The target is a putative gamma-glutamylcyclotransferase from Deinococcus.

Target sequence: MTVPVAVPGIGPLTTVFVYGTLMPGERNAGVAARGGTFTAQPATLRGHRLLHLTPEAYPAVIPGIAQDFVLGHALTYTPADWHAALPFLDALEGTEETPPLYTREQVELDVEGGQLLPAWVYLYARADRLEQPGADAIASGDWREAPDRMRPRPSDR

Starting minibinder sequence: SIPLAPGQPVDIVAKDEEALQALLARLLAELAEQGLELVELEREDIPGEDGPAYSTIRVTYREPPIQ

All structures and binding effects described here came from computation rather than experiment.

The first mutant, Y54D, was predicted to impair binding. It replaced an aromatic ring on the binder's third strand with a short, charged side chain. Neither it nor the starting design could be placed reliably on the target, so no contact explained the difference. The starting design remained the running best.

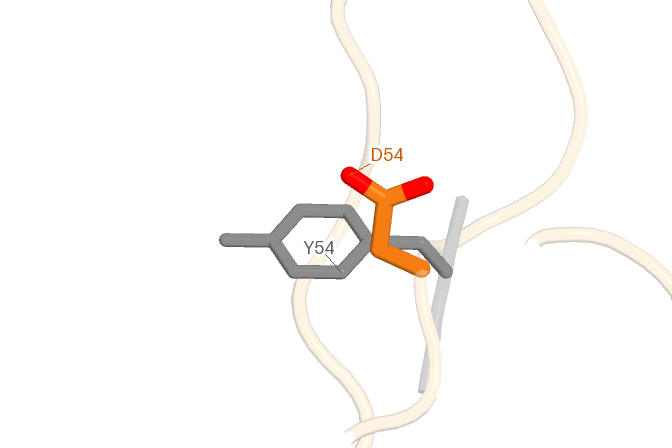
Y54D, with the old binder overlaid on the new pose and no target residue near enough to draw; close-ups show the old side chain in gray, the new in orange and target residues in blue. Throughout, dashed lines are the polar contacts of just the one model drawn; some don't hold up in repeat predictions, and the text doesn't count them.

P6A left predicted binding about the same. Replacing proline generally loosens a loop, but the binder still had no dependable position on the target, and the mutation was dropped.

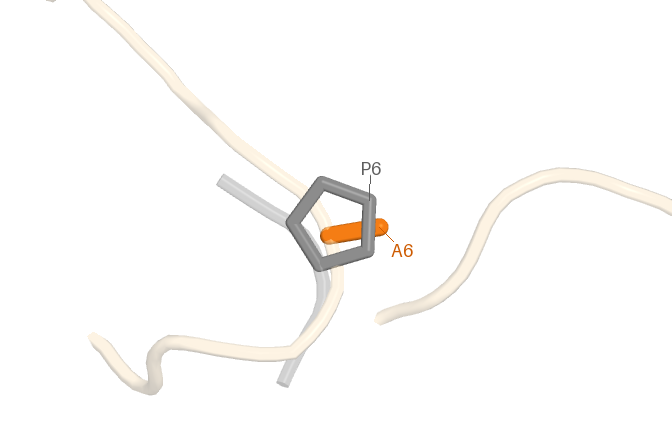
P6A, with no target residue near enough to show.

With T56Y, predicted affinity rose sharply. The binder now adopted a well-defined pose, with Tyr56 on its third strand lying against the target's loop residues Pro24 and Gly25. A broad ring can cover a proline and the exposed backbone of a glycine, which the shorter threonine probably could not do. This mutant became the running best.

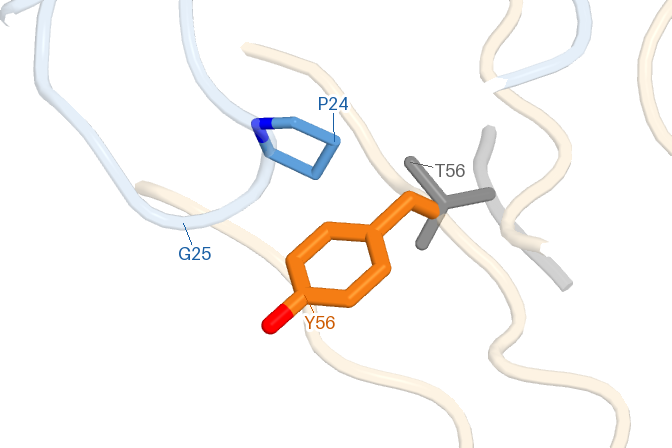
T56Y beside the target's Pro24 and Gly25.

Q8S was predicted to improve binding further and was carried forward. In the binder's N-terminal loop, Ser8 touched the target's Pro42 and Glu112, just as Gln8 had. A smaller, less flexible side chain may have settled there more easily, although the contacts themselves offered no explanation.

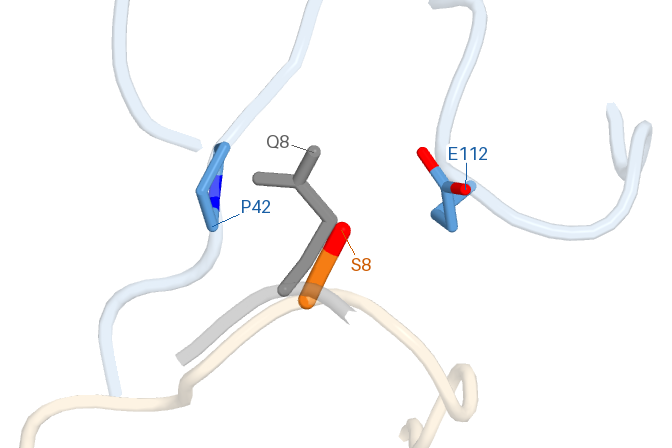
Q8S with the target's Pro42 and Glu112.

Y54D, now made in this running best, scored far below it. The binder's Tyr54 had hydrogen-bonded to the backbone of the target's Gly25 and Glu26 while resting on Ala29 and Gly30 in the adjoining helix. With aspartate, the pose became uncertain. The likely reason was that aspartate offered neither the ring's surface nor its far-reaching hydroxyl.

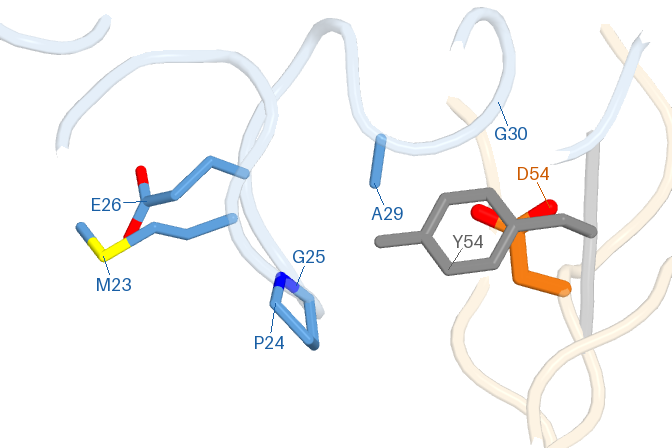
Y54D near the target's Met23, Pro24, Gly25, Glu26, Ala29 and Gly30.

Predicted binding was much weaker for A14Y, on the binder's first strand. Ala14 had sat against the target's Thr37, which the tyrosine only grazed. Elsewhere, binder Pro3 and Lys15 gained contacts, but Ile2, Asp11 and Lys15 lost their packing on target Thr39, Pro24 and Ala33, respectively. This reshuffling suggested that the large ring had shifted the binder, and the mutation was discarded.

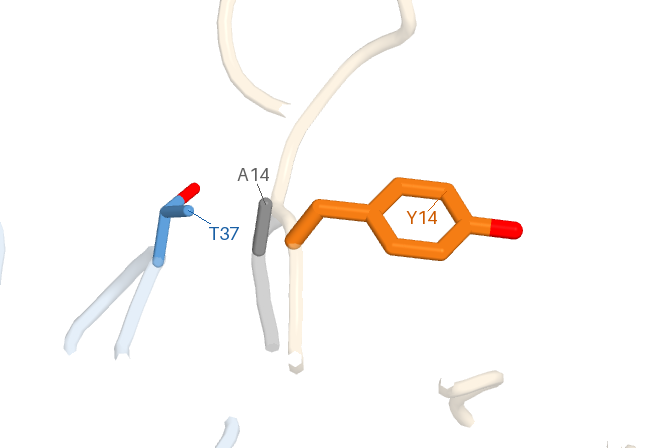
A14Y and the target's Thr37, with the old binder overlaid on the new pose.

V13F was also expected to reduce affinity greatly. The binder's Val13 had nestled against the target's Pro24 and Phe38 and formed a backbone hydrogen bond with Phe38, pairing a binder strand with a target strand. The mutant could not be placed with confidence. Valine suits strands well, and phenylalanine was probably too bulky to let these two stay together.

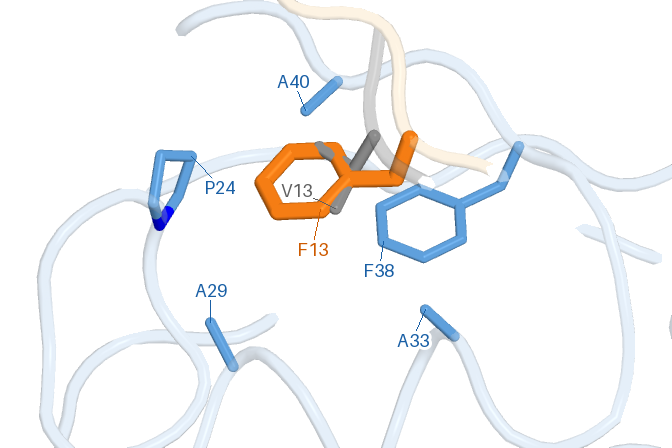
V13F among the target's Pro24, Ala29, Ala33, Phe38 and Ala40.

G51D caused a steep fall in predicted affinity. The binder's loop residue Gly51 had only brushed the target's Arg27 and Asn28, whereas Asp51 formed a salt bridge with Arg34. However, binder Asp50 and Pro52 lost their packing on target Arg27 and Gly30, and binder Asp11 left Pro24. The loop may have needed glycine's backbone freedom, and an exposed salt bridge apparently could not make up for its loss.

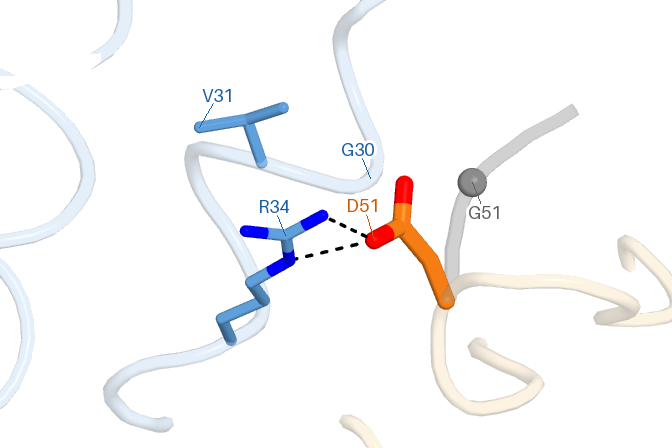
G51D with the target's Gly30, Val31 and Arg34, the old binder overlaid on the new pose.

K15W scored far below the running best. Just past the binder's first strand, Lys15 had lain along the target's helical Ala33 and Arg34 and hydrogen-bonded to the Arg34 backbone. Tryptophan left the binder without a reliable pose, perhaps because its rigid rings could not follow the helix end as a slender, flexible lysine could.

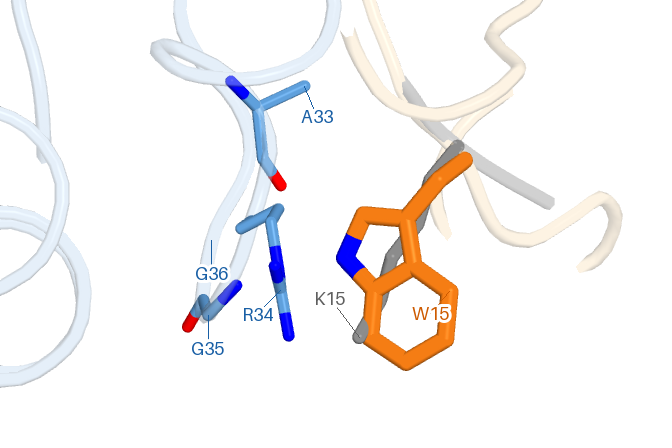
K15W near the target's Ala33, Arg34, Gly35 and Gly36.

Predicted affinity hardly moved with I46M, on the binder's second strand. Methionine reached the target's Gly25 more fully than isoleucine had, while binder Lys15 lost contact with target Ala33. These small changes may have cancelled out, and Ile46 was retained.

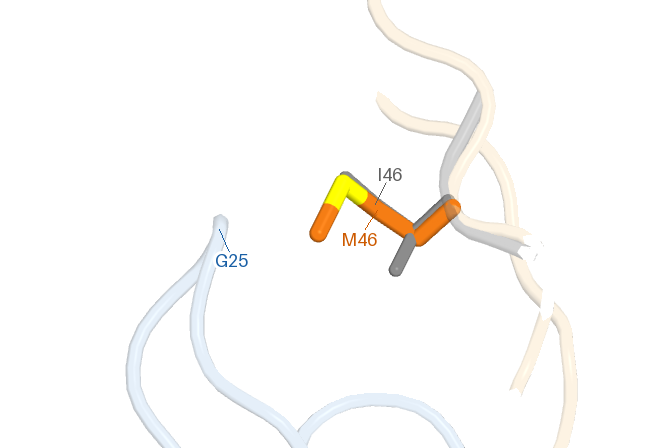
I46M beside the target's Gly25.

Y54I was predicted to impair binding severely. Isoleucine kept the position hydrophobic, but it could not reproduce the tyrosine's hydrogen bonding to the target's Gly25 and Glu26 or its flat face over Ala29 and Gly30. The pose again became uncertain. Together with the aspartate mutant, this suggested that the site favored a long aromatic side chain with a polar tip.

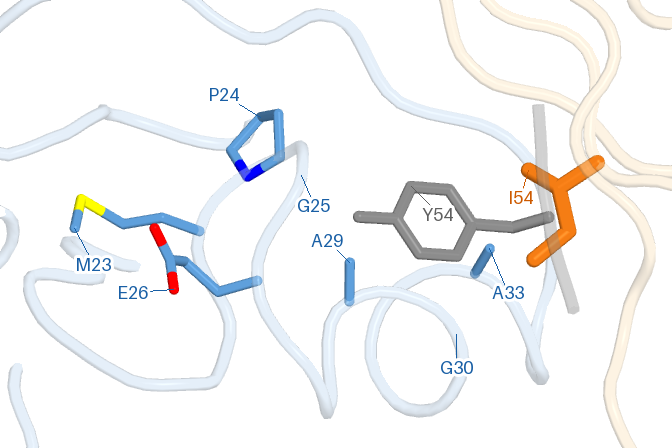
Y54I near the target's Met23, Pro24, Gly25, Glu26, Ala29, Gly30 and Ala33.

For P52A, predicted binding was far weaker. The binder's loop residue Pro52 had rested on the target helix at Gly30 and Val31, while alanine made only glancing contact with Arg27 and Gly30. Binder Asp50 also came away from target Arg27, and Tyr56 from Gly25. A lone methyl group probably gave too little nonpolar surface to seat this loop.

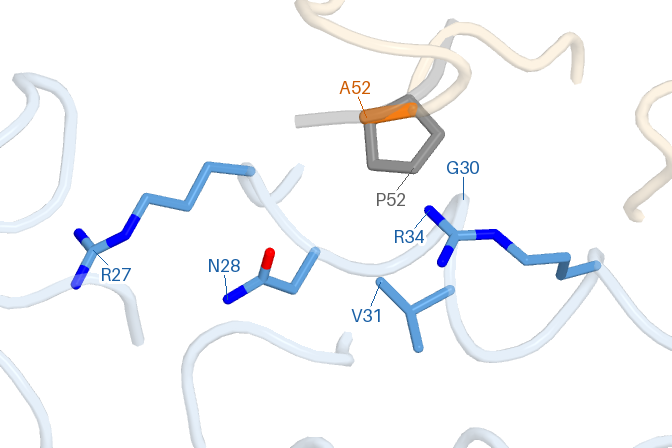
P52A with the target's Arg27, Asn28, Gly30, Val31 and Arg34.

P3F was expected to enhance affinity and became the running best. Near the binder's N-terminus, Pro3 had scarcely reached the target's Gln41 and Thr76, whereas Phe3 lay on the hydrophobic strand residues Val111 and Leu117. Binder Ala5 moved from target Glu112 to Val111, and the backbones of Ala5 and Ser8 gained hydrogen bonds to target Gln41. Binder Ile2 and Lys15 lost contact with target Thr39 and Ala33, but anchoring the loop on a nonpolar patch appeared to outweigh that.

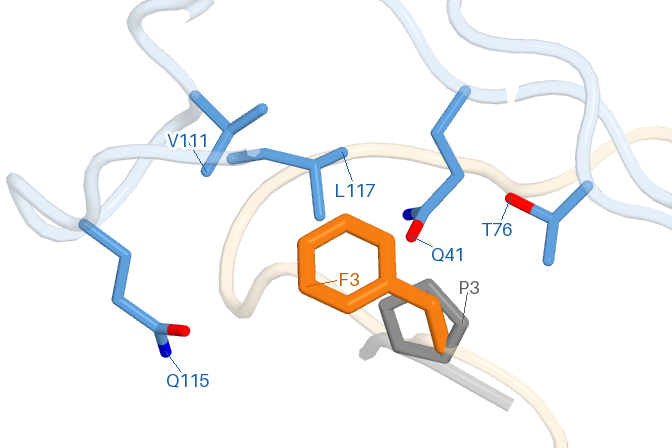
P3F with the target's Gln41, Thr76, Val111, Gln115 and Leu117.

E49P scored far below the new running best. Neither side chain at this binder loop position touched the target consistently, and binder Ile2 even regained target Thr39, so the contacts did not account for the result. Proline may have restricted the loop that presents binder Asp50 and Pro52.

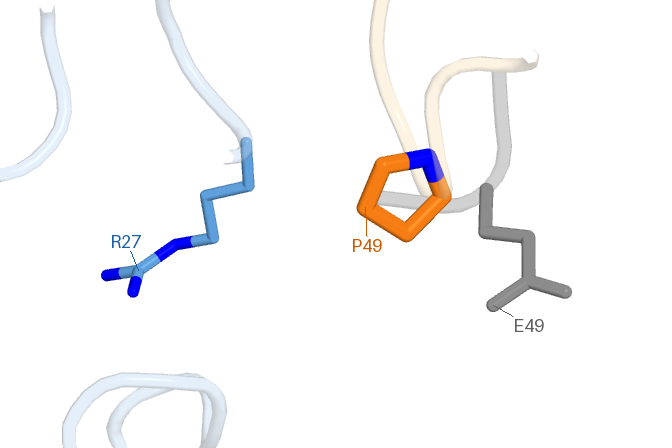
E49P near the target's Arg27.

P52I made little difference to predicted binding and was not kept. Isoleucine preserved the packing on the target's Gly30 and Val31 and added Arg34, while binder Lys15 regained target Ala33. Set beside the alanine mutant, this implied that sufficient nonpolar bulk mattered more here than proline's rigidity.

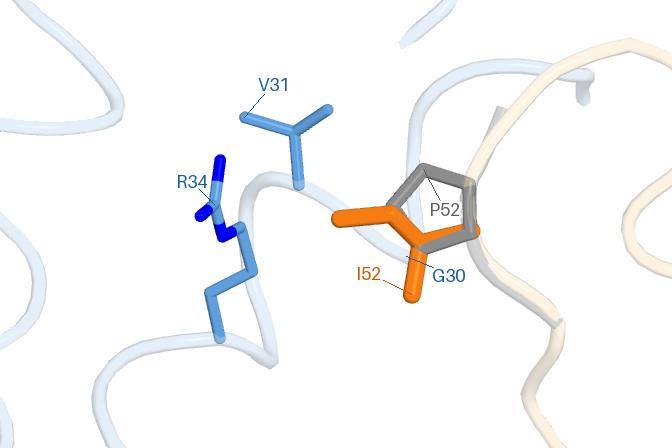
P52I against the target's Gly30, Val31 and Arg34.

Predicted affinity dropped heavily with Y56H. Unlike tyrosine, histidine made no lasting contact with the target's Pro24 and Gly25. Binder Asp11 also left Pro24, and Ser8 and Pro9 lost their backbone hydrogen bonds to target Gln41, although binder Phe3 and Ala5 picked up target Gln115 and Glu112. Like the original threonine, the smaller, more polar ring probably covered the target loop too poorly.

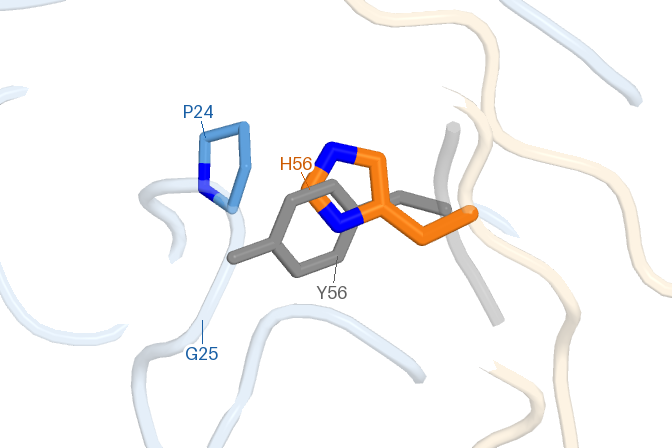
Y56H beside the target's Pro24 and Gly25.

A14F was predicted to impair binding substantially. Phenylalanine still touched the target's Thr37, as alanine had, but binder Ala5 lost target Val111, and the backbone hydrogen bonds from binder Ser8 and Pro9 to target Gln41 disappeared. Since tyrosine had also fared badly here, ring bulk was the likelier problem than the hydroxyl.

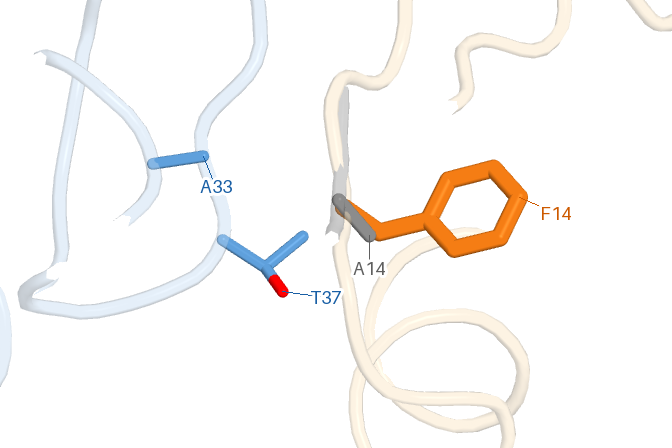
A14F with the target's Ala33 and Thr37.

D50E scored about level with the running best. The longer acidic side chain kept the binder loop's contact with the target's Arg27, and a backbone hydrogen bond to target Arg151 appeared. The extra bond brought no clear predicted gain, so Asp50 stayed.

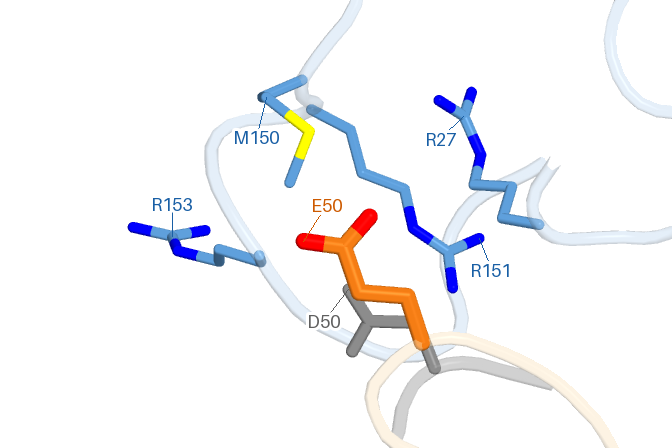
D50E with the target's Arg27, Met150, Arg151 and Arg153.

The best design overall combined T56Y, Q8S and P3F. It had a confidently modelled interface and far stronger predicted binding than the starting design.

Final sequence: SIFLAPGSPVDIVAKDEEALQALLARLLAELAEQGLELVELEREDIPGEDGPAYSYIRVTYREPPIQ

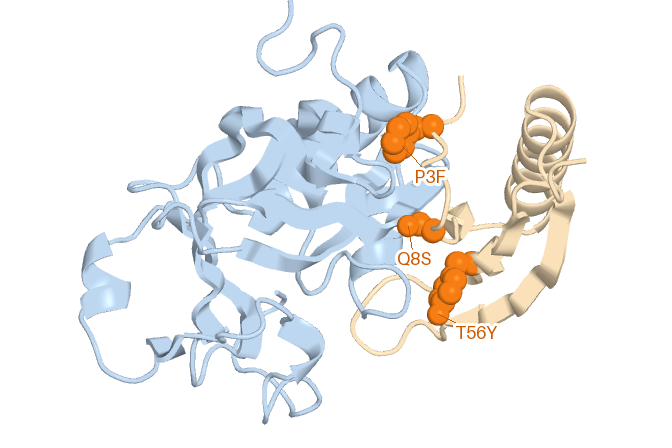
The final complex, with the target in pale blue, the binder in pale orange and the side chains that differ from the start as orange spheres.

For this target, the predictions favored a binder strand paired with the target strand, through backbone hydrogen bonds from binder Asp11 to target Ala40 and from Val13 to Phe38. Compact side chains suited binder positions 13 and 14, with flexible Lys15 following them against target Arg34. Binder Leu23 added packing over target Thr37, Phe38 and Thr39, and Tyr61 hydrogen-bonded to target Gln41, though neither binder residue was varied.

On one side of this pairing, the predictions favored tyrosines at binder positions 54 and 56, covering the target's Pro24 to Glu26 loop and the nearby helix. They also favored proline or isoleucine at 52 against target Gly30 and Val31, glycine at 51, and either acidic residue at 50 beside target Arg27. On the other side, they favored phenylalanine at binder position 3 on target Val111 and Leu117, and serine at 8, in a loop whose backbone bonded to target Gln41.

The predictions argued against large aromatics at binder positions 13 to 15, smaller replacements for either tyrosine, proline at 49, aspartate at 51 and alanine at 52. A new salt bridge or hydrogen bond did not by itself raise predicted affinity, and was of little use when existing packing was lost.